# Tracing replacements in a minibinder against a bacterial ferredoxin

The starting design is an 86-residue, four-helix minibinder set against a 4Fe-4S ferredoxin-type domain-containing protein from Burkholderiales.

Target sequence: MTTTAPKALPTIDPQRCTGCGWCIAVCPPHVLSLQLLGAGPWGPKCSTLHDAPGCTGCALCAMRCPFDAIRMVRTVAGDAHEAITPQADGDA

Starting binder: SPDKGEKIMQEVMDEMPDETEKLAKTIKRAPAEHKDKILKMFRKMRKDVEKMADEGKSEEEIRAKVIESFKKIKAVNDAWVAEQPP

Here is the predicted structure of the unmutated complex.
Amino acid sequence: MTTTAPKALPTIDPQRCTGCGWCIAVCPPHVLSLQLLGAGPWGPKCSTLHDAPGCTGCALCAMRCPFDAIRMVRTVAGDAHEAITPQADGDA
Amino acid sequence: SPDKGEKIMQEVMDEMPDETEKLAKTIKRAPAEHKDKILKMFRKMRKDVEKMADEGKSEEEIRAKVIESFKKIKAVNDAWVAEQPP
């Protein structure tokens, strides 16, 4: 249970993402969209996972990103390394 | 609208799929120095386009900026490719 995680999900590095949209175009279930990074009405946008339940974990987005902005990371209750995450200390 | 620049950038790249795919493949395989150089050019293009959209520039003006910026990016990438061994 505590070591079991859903499929790997894309995590986007905002310092490398250009907002080019290539990951969005390649995503078969279309679970990525461009979203503003800041609170203002404009500024840099970054690819964002808006529909985590719809993601199949196929990694096509990470493989297609030419700027290496996307990592496939297994997500459990909080941010964890790719390995085992203690459930008791997880943050949402 | 705040989405105008984003939509126009996607439309321009969708209209040049061969150029876009070639560029993406080249950048993907490039060493970090070239990859980061092109990354910065894309970010500048996006910033410029979004500023023009916020200022209320016409779609034609914004589209022209996108095409010109993309051509510059392609030119820098092509020059780098020409310097690499076959």

All structures and binding changes here come from computational modelling of the interface, with nothing measured.

The binder rests largely on target loops. Binder M13, T20 and A24 surround target W22, while binder I27, I38, L39 and F42 gather around target F67. Salt bridges flank these patches, joining binder D3 and E6 to target K45, binder K28 and K35 to target D68, and binder D36 to target R16. Each trial makes replacements in the best binder so far, called the template, and is compared with it.

## Trial 1: Q10Y+R43K

Q10 in helix 1 grazes target G19, C20, G21 and L34. R43 in helix 3 hydrogen-bonds to the target backbone at P14 and C17 and rests against T18. Predicted affinity is about unchanged, and the template stays.

Y10 fits more closely and bonds to the backbone of target G19, while K43 bonds to that of P14 and Q15. Lysine may substitute adequately as a hydrogen-bond donor, though opposing effects could also cancel.

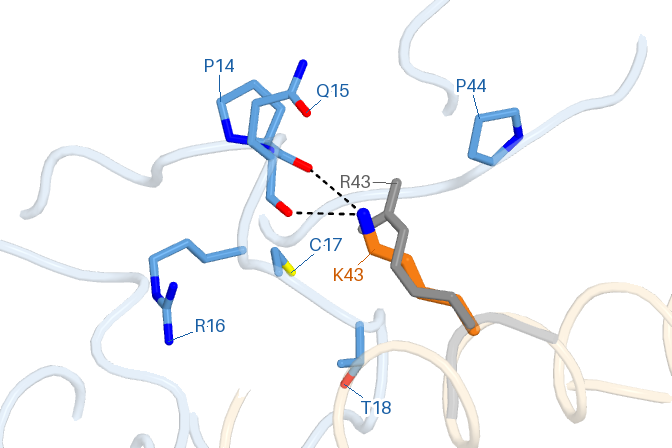
R43K near target P14, Q15, C17 and T18, with the old side chain gray, the new one orange and target residues blue. In every panel, a dashed line is a polar contact in that particular model; the text counts only contacts that most of the models share.

## Trial 2: P17R

P17 in binder helix 2 has no lasting contact with the target. The variant comes out level in the prediction and is not kept.

R17 also stays clear of the target. Binder M13 and F42 gain contact with target C20, and binder L23 with target W22, while binder K35 loses its packing against target D68. These shifts bring no evident net benefit.

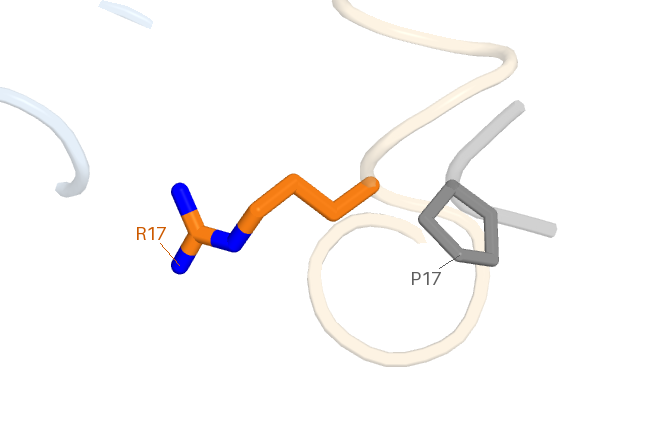
P17R, with no target residue close enough to draw.

## Trial 3: E50D+F70W

E50 in helix 3 brushes target G43 and P44, and F70 in helix 4 makes no consistent target contact. The pair is expected to enhance affinity, and both replacements enter the template.

D50 only skims target G43, and W70 has no stable partner on the target. The contacts do not explain the gain, and neither replacement can be credited alone.

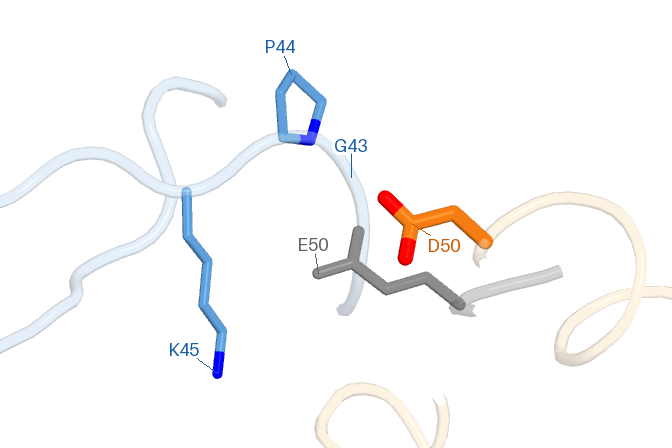
E50D beside target G43, P44 and K45.

## Trial 4: I27Y

I27 in helix 2 nestles against target P66 and F67. With tyrosine there, the modelled interface deteriorates sharply, and the template keeps isoleucine.

The variant cannot be placed reliably on the target, so its contacts are unknown. This lone replacement does isolate position 27: a long aromatic side chain ending in a hydroxyl probably cannot fit a space suited to a compact, branched hydrocarbon.

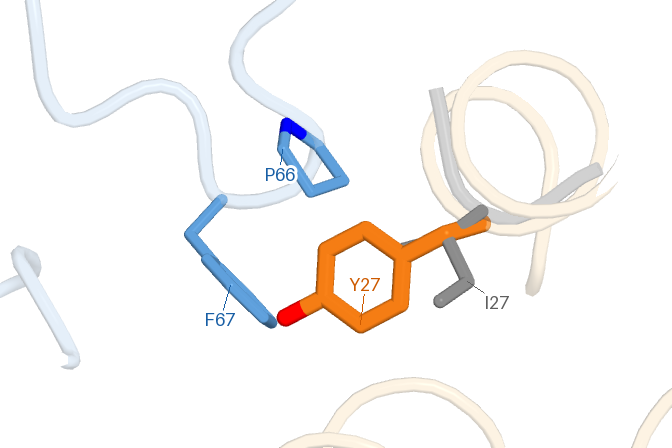
I27Y beside target P66 and F67.

## Trial 5: E6H+E21H

E6 in helix 1 touches target L34 and forms a salt bridge with K45, while E21 in helix 2 pairs with target R64. The variant underperforms in silico and is dropped.

H6 retains target L34 and bonds to the G19 backbone, but H21 scarcely reaches target R64. Histidine is mostly neutral, so the loss of either salt bridge, or both, is a plausible cause.

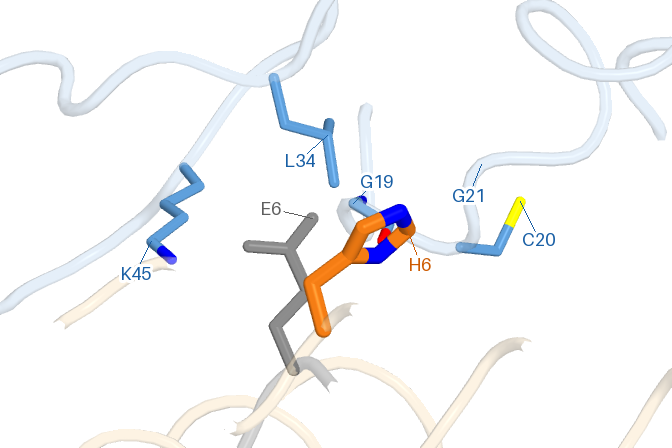
E6H near target G19, L34 and K45.

## Trial 6: K35E+F42H

Both positions lie in helix 3. K35 bonds to the backbone of target P66, lies along F67 and pairs with D68; F42 contacts target T18, W22 and F67. The replacements are predicted to destabilize the complex severely and are discarded.

No dependable binding arrangement emerges. Glutamate could repel target D68, and histidine could be too polar for the aromatic cluster, but their effects cannot be separated.

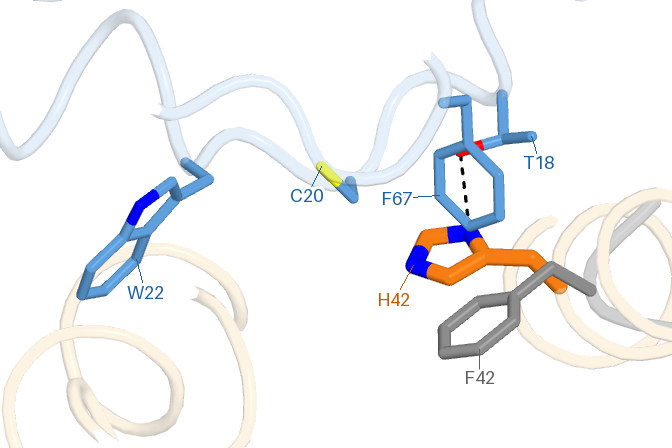
F42H among target T18, C20, W22 and F67.

## Trial 7: A24L+K28Y

In helix 2, A24 sits against target W22. K28 bonds to the target backbone at A62 and C65, touches M63 and P66, and pairs with D68. This variant comes out far behind in the prediction, leaving the template unchanged.

Its placement is uncertain. Leucine may crowd target W22, while tyrosine lacks the charged tip that lets lysine engage backbone carbonyls and a carboxylate together.

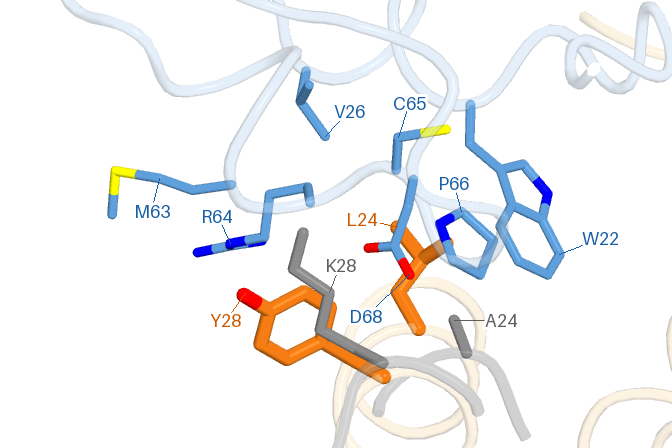
A24L+K28Y near target W22, M63, C65, P66 and D68.

## Trial 8: M9N+Q10L

In helix 1, M9 has no persistent target contact, and Q10 now bonds to the backbone of target C20. The modelled interface improves greatly, and this variant becomes the template.

N9 takes over the bond to target C20, and L10 settles against I24 and A25 on a target helix. Binder E6 and T20 also gain hydrogen bonds to target L34 and W22, respectively. The pair seems to divide the work, preserving a polar anchor while adding hydrophobic contact, although neither replacement is tested alone.

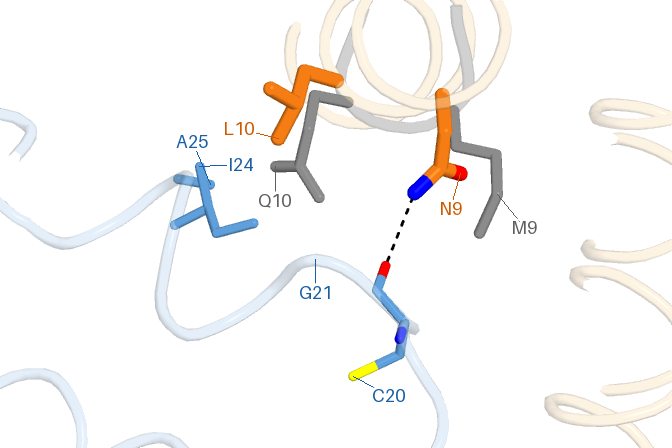
M9N+Q10L near target C20, G21, I24 and A25, with the old binder laid onto the new pose.

## Trial 9: M13L+R43M

M13 in helix 1 covers target G21 and W22. R43 bonds to the target backbone at P14, Q15 and C17 and touches T18. The combination is expected to reduce affinity substantially and is not retained.

L13 keeps the same partners, whereas M43 holds only target T18, and binder D50 loses packing against target K45. Methionine's inability to donate side-chain hydrogen bonds is a likely cause, though leucine's different shape may contribute.

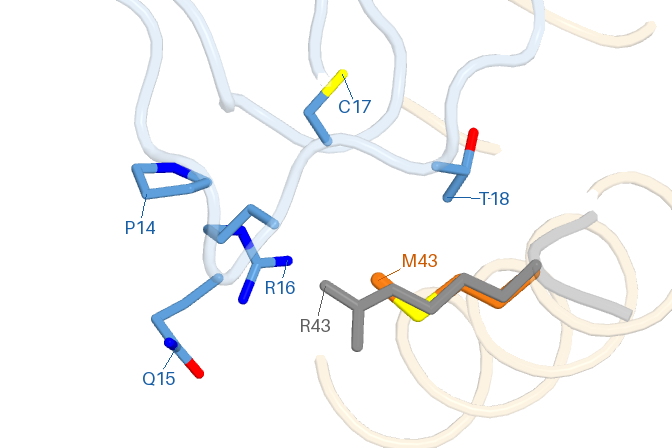
R43M beside the target stretch from P14 to T18.

## Trial 10: D3W+K28F

D3, in the binder's opening loop, forms a salt bridge with target K45. K28 ties helix 2 to target A62, C65 and D68. The variant underperforms badly in silico, so the template stands.

The prediction offers no trustworthy pose. Both replacements trade a charge for a bulky ring, presumably sacrificing salt bridges, and phenylalanine cannot reproduce lysine's hydrogen bonds.

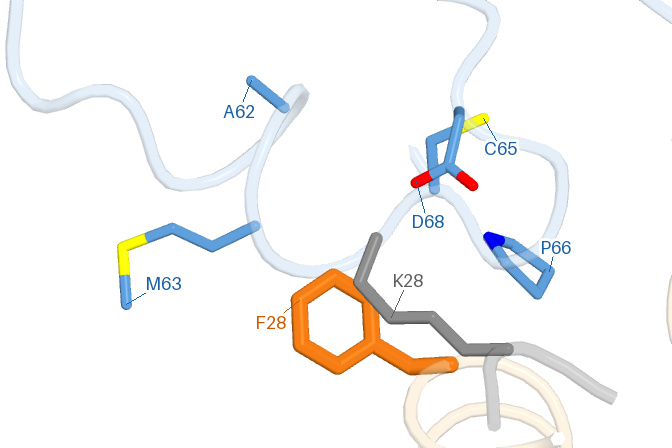
K28F near target A62, M63, C65, P66 and D68.

## Trial 11: D3S+M13N

D3 pairs with target K45, and M13 lies over target G21 and W22. A large destabilization of the complex is predicted, and neither replacement is kept.

The binder finds no convincing position. Serine removes a charge, and asparagine puts a short polar group where methionine shields a tryptophan ring; either could account for the loss.

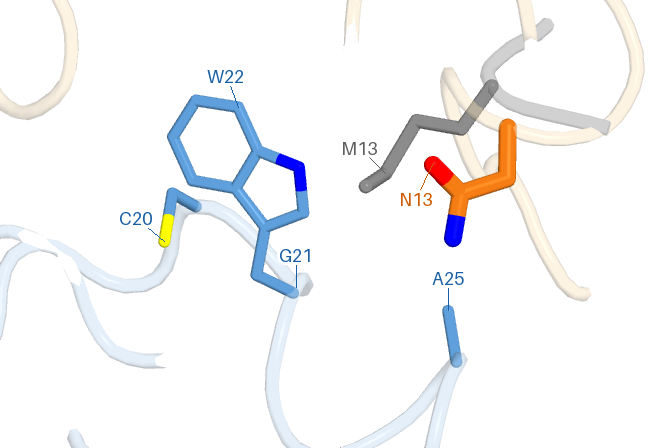
M13N near target C20, G21, W22 and A25, with the variant laid onto the earlier design's pose.

## Trial 12: E21Q+K51H

E21 in helix 2 lies against target R64 and forms a salt bridge with it, while K51 in helix 3 has no regular target partner. The pair falls far behind in the prediction and is set aside.

Q21 still touches target R64 but without the salt bridge, and H51 remains out of contact. As in the E21H trial, this suggests that the negative charge matters, though both trials include a second replacement.

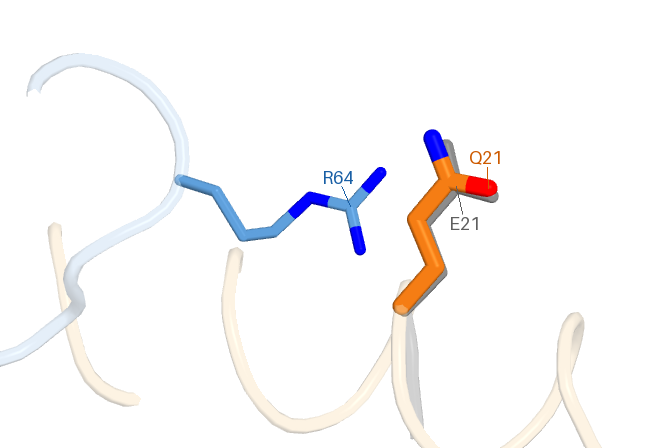
E21Q beside target R64.

## Trial 13: T20M+I38L

T20 in helix 2 meets target W22 through packing and a backbone hydrogen bond; I38 in helix 3 leans on target F67. The modelled interface deteriorates markedly, and the template is retained.

M20 preserves the contacts with target W22, but L38 hardly reaches F67. Binder K28, K35 and R46 lose bonds to the target backbone at A62, P66 and G19, respectively. Altered side-chain shapes may shift the helices enough to disturb these anchors.

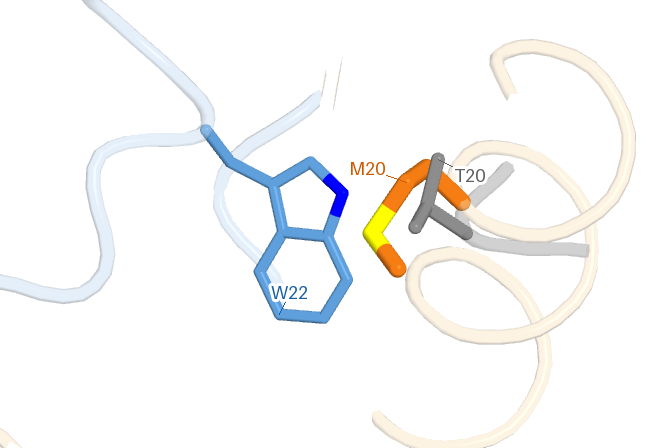
T20M beside target W22.

## Trial 14: I27Y+K35D

I27 now contacts target W22 as well as P66 and F67, and K35 links to the target's P66 backbone and D68 side chain. These replacements are expected to reduce affinity greatly and go no further.

No reliable pose is available. I27Y alone is very damaging in an earlier template, so the added cost of K35D is unknown, although repulsion from target D68 is plausible.

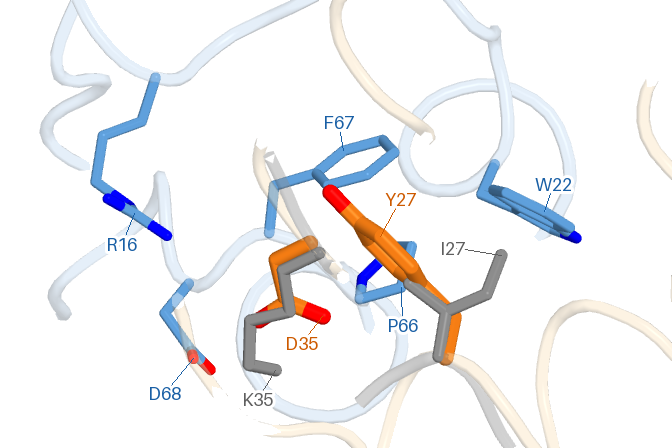
I27Y+K35D near target R16, W22, P66, F67 and D68, with the variant laid onto the earlier design's pose.

## Trial 15: I27L+D54K

I27 sits among target W22, P66 and F67, while D54 in helix 3 touches target W42. In silico the variant underperforms by a wide margin and is dropped.

K54 still meets target W42, but L27 loses F67. The salt bridge from binder E21 to target R64 also disappears, as does the bond from binder R46 to target G19. Isoleucine's branching may matter as well as its size, though the charge reversal at position 54 could share the blame.

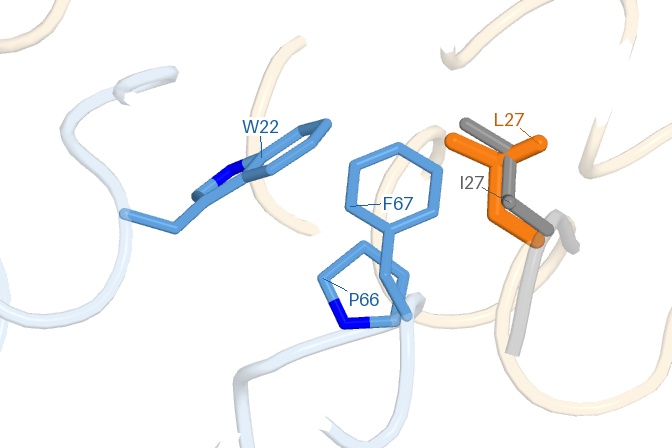
I27L among target W22, P66 and F67.

## Trial 16: K71R

K71 in helix 4 makes no sustained contact with the target. The prediction is essentially unchanged, and lysine stays.

R71 is likewise out of contact, although binder R46 and D50 lose packing against target L34 and K45. Preserving the charge at a position away from the interface probably has little consequence.

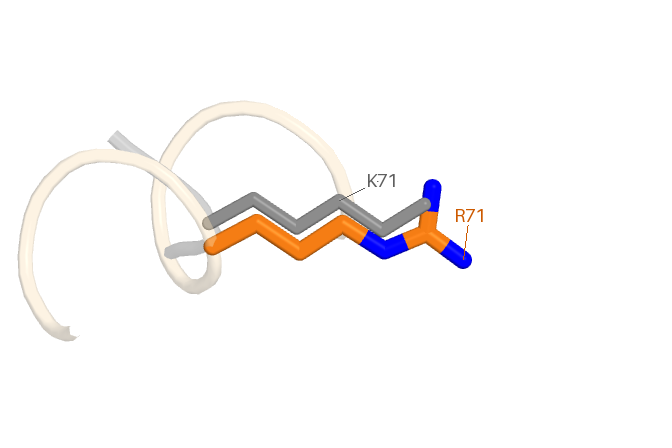
K71R, with no target residue near enough to appear.

## Trial 17: L10N+R43L

L10 rests on target I24 and A25, and R43 grips the target backbone at P14, Q15 and C17. The pair is predicted to destabilize the complex strongly and is not adopted.

The bound arrangement is too uncertain to read. Each replacement appears to mismatch its surroundings: a polar amide faces a hydrophobic patch, and a hydrocarbon faces backbone groups that need hydrogen-bond donors.

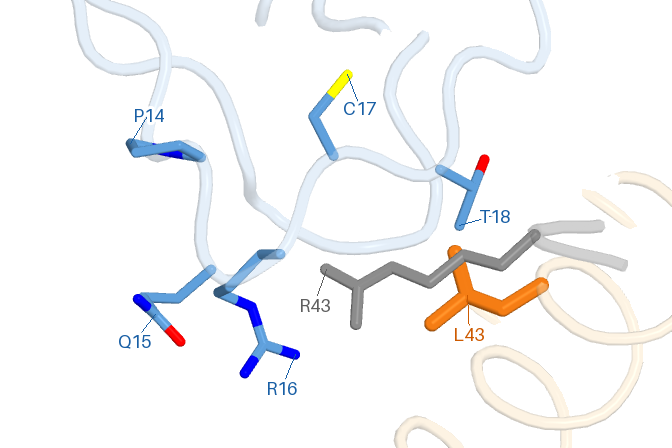
R43L near target P14, Q15, R16, C17 and T18.

## Trial 18: R46F+D50E

In helix 3, R46 bonds to the backbone of target G19 and touches L34, while D50 forms a salt bridge with target K45. The variant comes out behind in the prediction, and the template holds.

F46 lies against target G19 and C20, and E50 reaches target W42 and the G43 backbone. Binder E6 trades its bond to target L34 for a salt bridge with K45, while binder L10 leaves target I24 and A25. The new contacts may not repay that disturbance of helix 1.

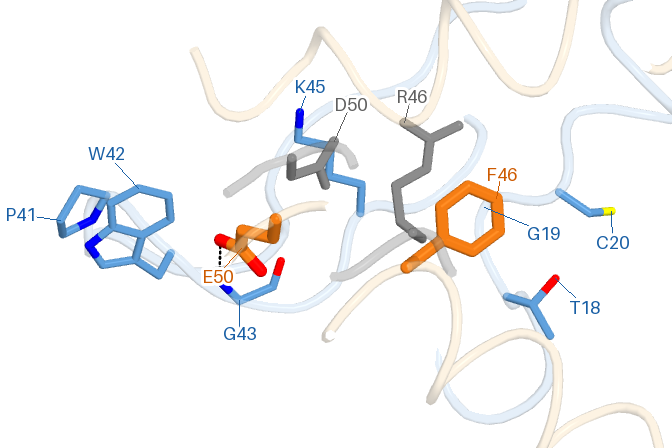
R46F+D50E near target G19, C20, W42, G43 and K45.

## Trial 19: R46N

R46 extends from helix 3 to the target's G19 backbone and L34. Asparagine outperforms it in silico and enters the template.

N46 bonds to the backbone of target T18. Binder K4 and I8 gain contact with target W42, and binder N9 adds a bond to target G19, while binder I27, R43 and D50 lose some packing. A short polar side chain may let the binder settle against these loops better than bulky arginine or phenylalanine does.

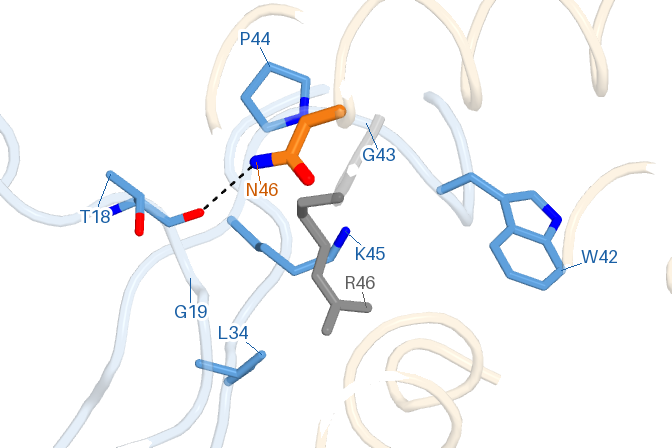
R46N near target T18, G19, L34 and W42.

## The resulting design: M9N+Q10L+R46N+E50D+F70W

The best design overall is the trial 19 variant: SPDKGEKINLEVMDEMPDETEKLAKTIKRAPAEHKDKILKMFRKMNKDVDKMADEGKSEEEIRAKVIESWKKIKAVNDAWVAEQPP

It comes out far ahead of the starting design in the prediction, with a confidently modelled interface. Binder W70 now touches target W22, and binder K4, I8, V49, A53, E59 and I62 surround target W42.

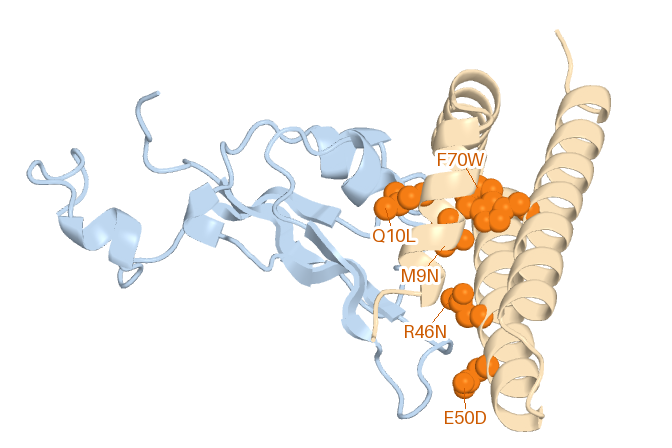
The whole final complex, with the target pale blue, the binder pale orange and side chains that differ from the start as orange spheres.

## What this target wants from a binder

The predictions favor closely fitted, mostly hydrophobic side chains around target W22, P66 and F67, supplied by binder M13, L23, A24, I27, I38, L39 and F42. They also favor leucine at binder position 10, against target I24 and A25, and the best design covers target W42 as well.

The target's exposed loop backbone appears to suit hydrogen-bond donors: short asparagines at binder positions 9 and 46, and a long, positively charged side chain at 43. Around the edge, the favored designs keep complementary charges, with binder K28 and K35 facing target D68 and binder E21 facing target R64.

The clearest replacement to avoid is tyrosine at binder position 27. Paired trials, which give less certain evidence about each position, also argue against aromatics at 28, acids at 35, neutral residues at 21, nonpolar residues at 43, asparagine at 10 or 13, and histidine at 42. Even exchanging isoleucine for leucine beside target F67 accompanies large predicted losses, suggesting that this surface is sensitive to shape as well as hydrophobicity.